Client: Which surface of the type II restriction enzyme Bsp6I does this minibinder cover?

Target: MALHDFVKIDKSRFEDAVKAYFLWKELNALIKNSHNRGINFPETISETLLCAAMGFELNRGTGGDAREPKTQAIIESKATSNWDRDTTSFSPSENFDALYFLRLNQRDDELYIYNTGINSDDLKSIQVNKTQTLGDQQAQGRRPRFSVIKFIIEANDIEPVAKVELRTKKIIKL

Starting binder: DRDDVDETDTTPPGLYRRMRKTRRLKRKGLKLRRKFLKHMLYLHRKYYGGDDDRKYRRWARGHNRFLNEFIRILNRRLRRLRAAL

The two are predicted to dock like this:
């Protein structure tokens, strides 16, 4: 149980994650047809795809999700399986140098990767309701929830930096 | 294939069609569940710390709740349809 245990993502691991995506998608679609709630898009899948696409090292330990190997920046990743909206949550005590956001287009099986340009201190100043910032809720020991799509991506006209075409297993830098 | 079944049909032929559809959904769901969970366990063990299954178990508790509820709903539906015959 290491604090940091960074590993490289090879082609085999990338391909295993793509297979997991299609199994998840098929099961999730079946459940939603027969039930109101689906199953969350697994972090295991999204983190692996992020690291493969960006050349990040995946953290198998504690203290963030990944590391950029040239700068040693600690990467936090969040994902949504819905293109149009998200309700993304954060822990009370997140520490990271950069937040990456992963936005899934299930119709075309494309994962869009956004570099938000914010760190964990920048995150604290985001208004999550009329009277509270994200930092206010973290100070109370709560898990803040808000739309990264609306309040970060759209608010700042952020364009994606990469795309994974899951059907062809192609990684495209944008 | 279309499973276009009138879910309000209470005639015996209709009830049998609704039961067949529900059984197909259950079989498909159980098969997909097995494949998905097997592959996710493989991923967690291969890539997330060998024999330490804590991350997989935390992830799996949430997902198993939804999968079990899905099967429970289909089983209840089959019981209701069978009782209507």
């Amino acid at each position: 149980m290491a604090l940091h245990d960074f590993v490289k993502i090879d082609k085999s691991r990338f391909e295993d994650a793509v297979k997991a995506y299609f199994l998840w998608k098929e099961l999730n679609a079946l459940i939603k047809n027969s039930h109101n709630r689906g199953i969350n898009f697994p972090e295991t899948i999204s983190e692996t795809l992020l690291c493969a696409a960006m050349g990040f090292e995946l953290n198998r330990g504690t203290g963030g999700d990944a590391r950029e190997p040239k700068t040693q920046a600690i990467i936090e990743s969040k994902a949504t399986s819905n293109w149009d909206r998200d309700t993304t949550s954060f822990s009370p005590s997140e520490n990271f140098d950069a937040l990456y956001f992963l936005r899934l287009n299930q119709r075309d099986d494309e994962l869009y990767i956004y570099n938000t340009g914010i760190n964990s201190d920048d995150l604290k100043s985001i208004q999550v309701n009329k009277t509270q910032t994200l930092g206010d809720q973290q100070a109370q020991g709560r898990r803040p929830r808000f739309s990264v799509i609306k309040f970060i991506i759209e608010a700042n006209d952020i364009e994606p930096v990469a795309k994974v075409e899951l059907r062809t297993k192609k990684i495209i830098k944008l | 294939d279309r499973d276009d079944v009138d879910e309000t049909d209470t005639t015996p032929p209709g009830l049998y069609r609704r039961m067949r559809k529900t059984r197909r959904l259950k079989r498909k769901g159980l098969k997909l569940r097995r494949k998905f969970l097997k592959h996710m366990l493989y991923l967690h063990r291969k890539y997330y710390g060998g024999d330490d299954d804590r991350k997989y178990r935390r992830w799996a508790r949430g997902h198993n709740r939804f999968l079990n509820e899905f099967i429970r709903i289909l089983n209840r539906r089959l019981r209701r349809l069978r009782a209507a015959l």

Consultant: Its two helices cover a largely hydrophobic helical face and the neighbouring loops. Every structure and outcome here is computed, not measured.

Client: How do H to Q at position 44, F to Y at position 70 and R to N at position 77 affect recognition?

Consultant: Predicted recognition suffers greatly. Originally, binder H44 hydrogen-bonds to target T44, F70 rests against target L30, I31 and S34, and R77 grazes that serine. The variant cannot be placed reliably, so contacts cannot identify the cause.

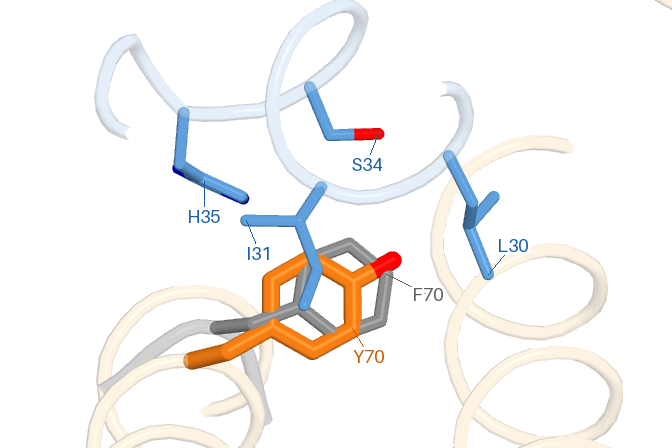
F to Y at position 70 near target L30, I31, S34 and H35, with the old side chain gray, the new orange and target residues blue. These views use one predicted model apiece and draw its polar contacts as dashes; the text counts only contacts that most of the models share.

Client: Are R to D at position 2, H to F at position 39 and Y to F at position 48 an upgrade?

Consultant: More of a predicted sidegrade, so the start remains the incumbent. The binder shifts: F39 keeps target K19, A20 and L23 but loses D16, and F48 leaves target T44 and L58. Position 2 makes no lasting contact.

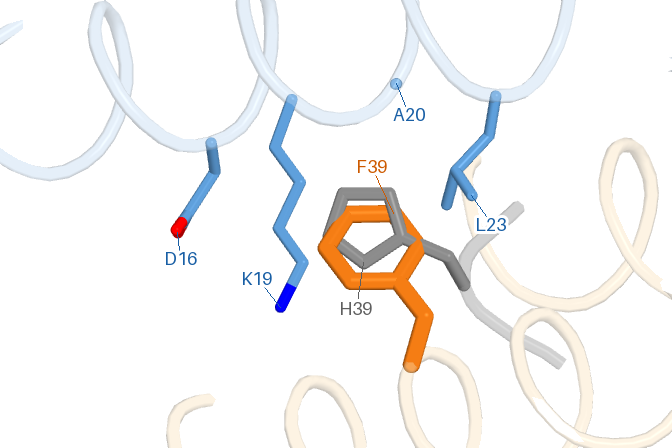
H to F at position 39 near target D16, K19, A20 and L23.

Client: Suppose the binder takes L to I at position 25, R to A at position 33 and Y to L at position 47.

Consultant: Binding is expected to improve, making this the incumbent. Binder I25 and A33 settle against target L30 and L27 respectively. Binder L47 gives up hydrogen bonds to target R13 and D16, lying against R13 and L58. Nonpolar side chains plausibly suit these leucines, though no substitution earns individual credit.

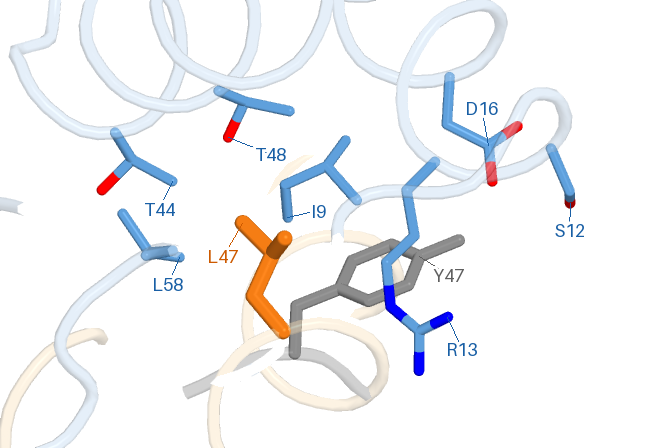
Y to L at position 47 near target R13, D16 and L58.

Client: What happens to recognition with I to L at position 25, L to H at position 32 and K to Y at position 55?

Consultant: It falls sharply in the prediction. Binder H32 gains backbone hydrogen bonds but puts a polar ring among target L23, L27 and L30, which may be costly. Binder L25 loosens from target L30, Y55 hardly engages, and H44 loses target T44.

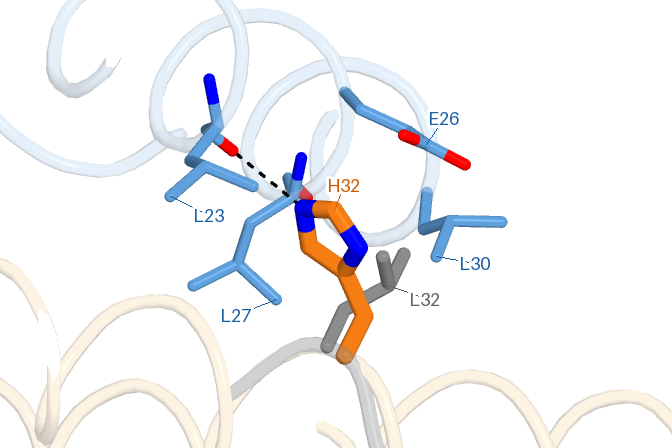
L to H at position 32 near target L23, E26, L27 and L30.

Client: Is Y to F at position 48 with F to Q at position 66 an upgrade?

Consultant: Yes, a predicted upgrade, and both carry forward. Binder F48 retains target L58 and R60. Binder Q66 trades broad packing for hydrogen bonds to target N40's backbone and side chain, still touching I39. An amide may suit that loop, though its effect is not isolated.

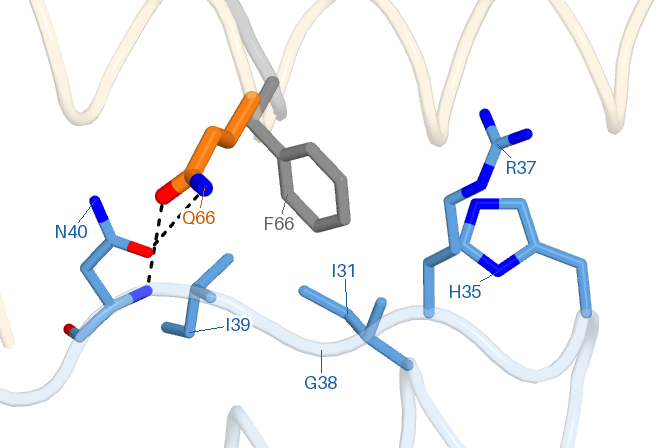
F to Q at position 66 near target I31, I39 and N40.

Client: Suppose we introduce K to R at position 35, L to V at position 43 and I to S at position 73.

Consultant: Little change is expected. Binder R35 and S73 loosen from target L23 and H35 respectively. Binder V43 keeps target D16 but loses T44, which binder F48 picks up, perhaps compensating.

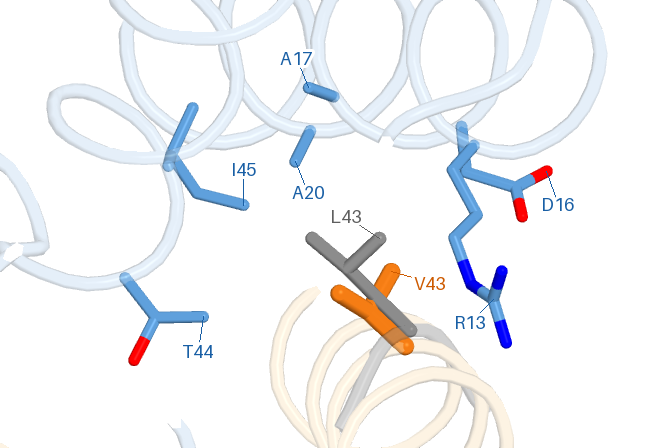
L to V at position 43 near target D16, T44 and I45.

Client: How does recognition respond to R to D at position 2, D to G at position 52 and L to F at position 67?

Consultant: Modelled recognition improves slightly, and all three join the incumbent. Binder F67 reaches target L27, where leucine had no stable contact. Positions 2 and 52 stay off the interface, so the larger ring is a plausible but unproven explanation.

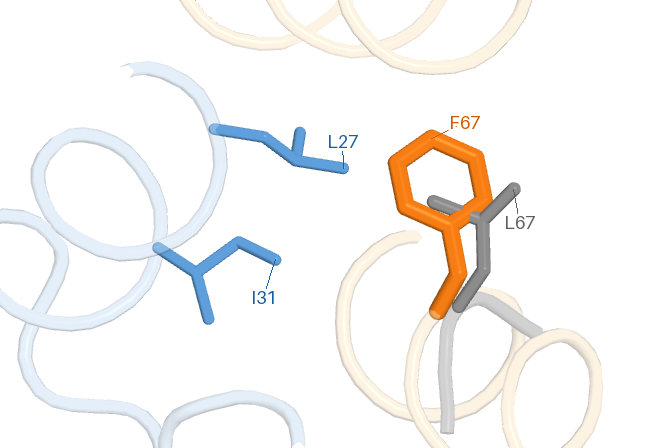
L to F at position 67 near target L27 and I31.

Client: Would H to F at position 39 and Q to E at position 66 be an upgrade?

Consultant: No, a computed sidegrade. Binder F39 loses the hydrogen bond to target D16's backbone but preserves the ring's packing. Binder E66 keeps the hydrogen bonds to target N40, suggesting that either an amide or a carboxylate can serve.

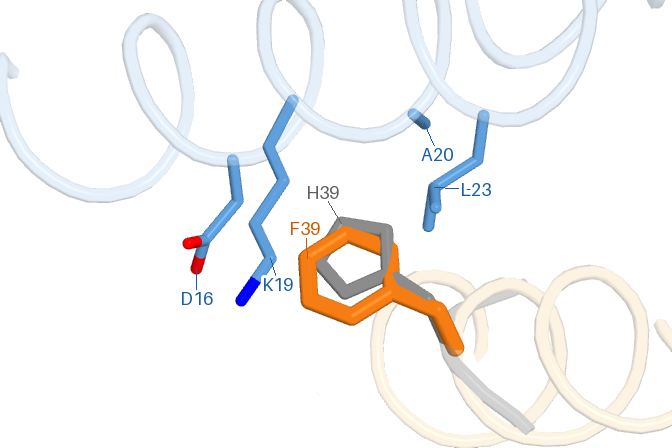
H to F at position 39 near target D16, K19, A20 and L23.

Client: Suppose a round brings K to R at position 31 and L to V at position 43.

Consultant: Predicted binding hardly moves. Position 31 has no stable partner either way. The shorter binder V43 only brushes target D16 and T44, and binder H44 loses its hydrogen bond, apparently at little cost.

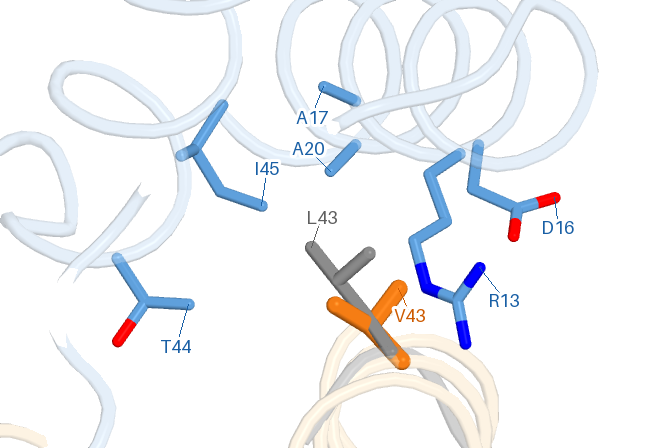
L to V at position 43 near target D16, T44 and I45.

Client: Does recognition change with A to T at position 33, L to V at position 43 and I to S at position 73?

Consultant: It looks essentially the same in the prediction. Binder T33 keeps target L27, V43 again loosens, and S73 gains a hydrogen bond to target N36 without net benefit.

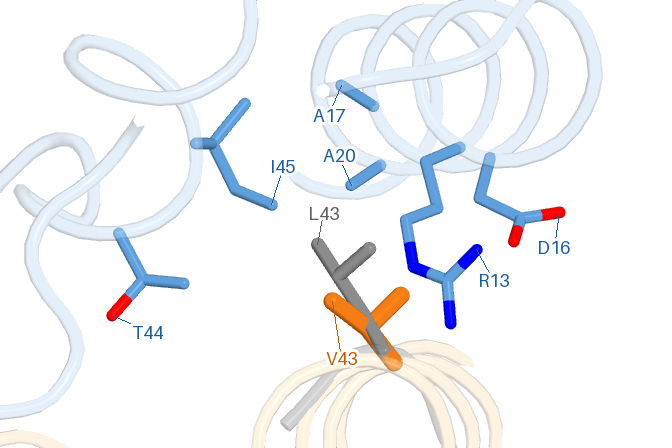
L to V at position 43 near target D16, T44 and I45.

Client: Is L to V at position 43 with H to Y at position 44 an upgrade?

Consultant: Another predicted sidegrade. Binder V43 loses packing, while Y44 touches and hydrogen-bonds to target T44 as histidine does. Either polar ring seems to fit.

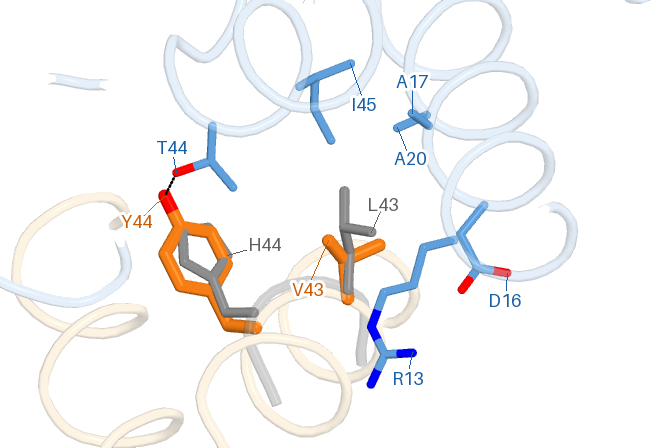
L to V at position 43 and H to Y at position 44 near target D16, T44 and I45.

Client: What if we introduce T to D at position 10 and A to T at position 33?

Consultant: Expect little change in binding. Position 10 lies in a binder loop without lasting target contact, and T33 meets target L27 much as alanine does.

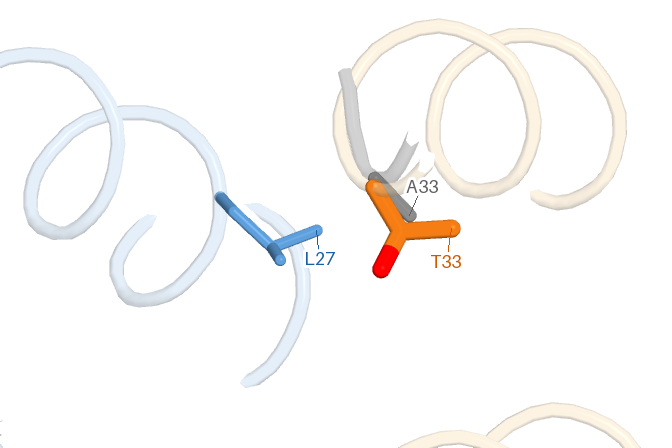
A to T at position 33 near target L27.

Client: How is recognition affected by L to N at position 32, H to W at position 63 and E to W at position 69?

Consultant: Predicted recognition suffers slightly. Binder N32 largely withdraws from target E26, L27 and L30, and binder A33 and F67 lose target L27. Binder W63 engages target L27 and I39, and W69 reaches target H35 and R37, but these gains may not repay the lost packing.

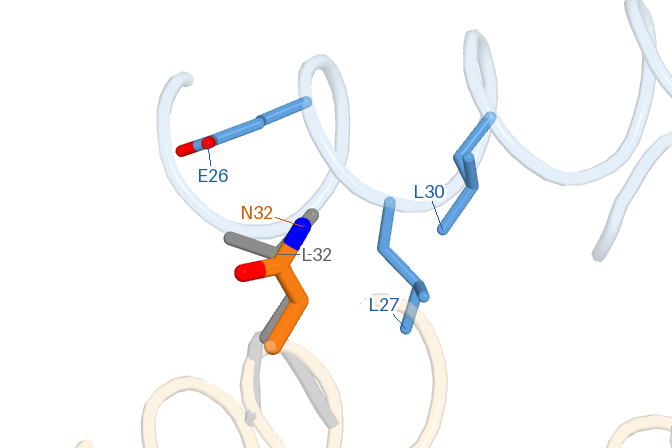
L to N at position 32 near target E26, L27 and L30.

Client: Are I to L at position 25, H to F at position 39 and K to L at position 55 an upgrade?

Consultant: A sidegrade, as modelled. Binder L25 and F39 preserve their packing. Hydrogen bonds from positions 39 and 55 to the target backbone at D16 and R60 disappear, while binder Y42 and F48 bond to those residues, possibly compensating.

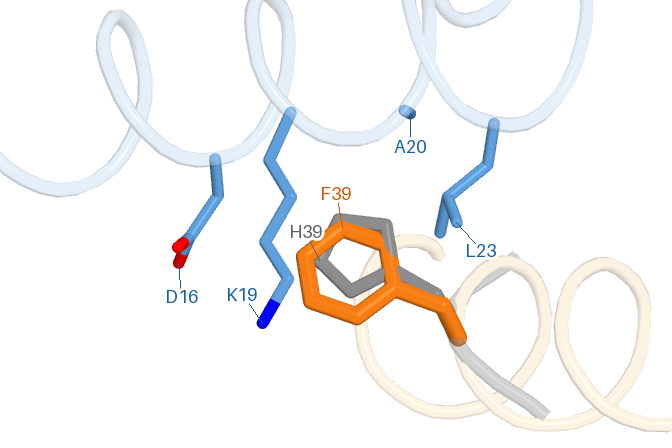
H to F at position 39 near target D16, K19, A20 and L23.

Client: Suppose we try L to R at position 30, H to Y at position 44 and D to N at position 51.

Consultant: Computed binding stays about level. Binder Y44 maintains the hydrogen bond to target T44, position 30 stays uninvolved, and position 51 merely skims target R60 instead of M1.

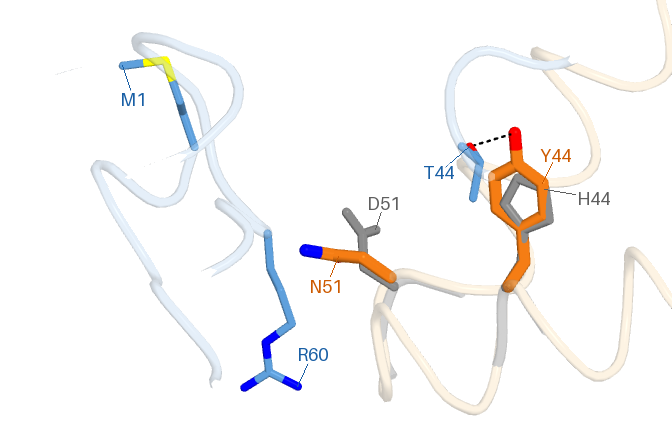
H to Y at position 44 and D to N at position 51 near target M1, T44 and R60.

Client: Which design is best overall?

Consultant: The incumbent from round seven, which ranks far above the start and has a confidently predicted interface. It carries D2, I25, A33, L47, F48, G52, Q66 and F67.

Final binder: DDDDVDETDTTPPGLYRRMRKTRRIKRKGLKLARKFLKHMLYLHRKLFGGDGDRKYRRWARGHNRQFNEFIRILNRRLRRLRAAL

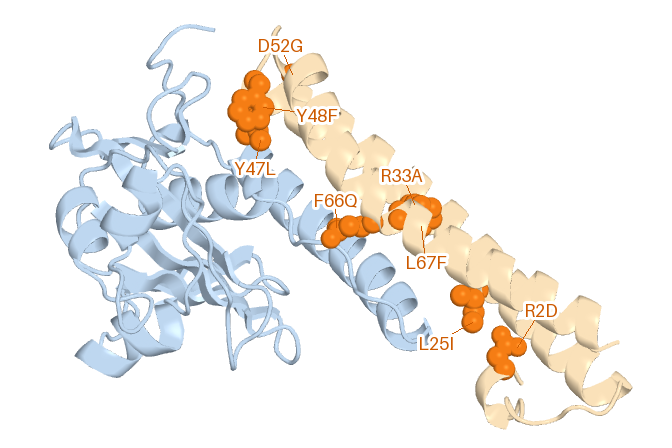
The final complex, with the target pale blue, the binder pale orange and side chains differing from the start as orange spheres.

Client: What does this target want from a binder?

Consultant: The predictions favor nonpolar binder residues I25, L32, A33, F36 and F67 over target L23, L27 and L30, plus binder L47 and F48 beside target L58. Binder M40 and W59 cover target P42, and binder K46 forms a salt bridge with target D16, though these three and F36 are never varied.

They also favor a hydrogen-bonding side chain at binder position 66, facing target N40. Histidine or phenylalanine serves at 39, histidine or tyrosine at 44, and leucine or valine at 43. They argue against polar residues at 32, and against combining Q44, Y70 and N77, although both warnings rest on grouped substitutions.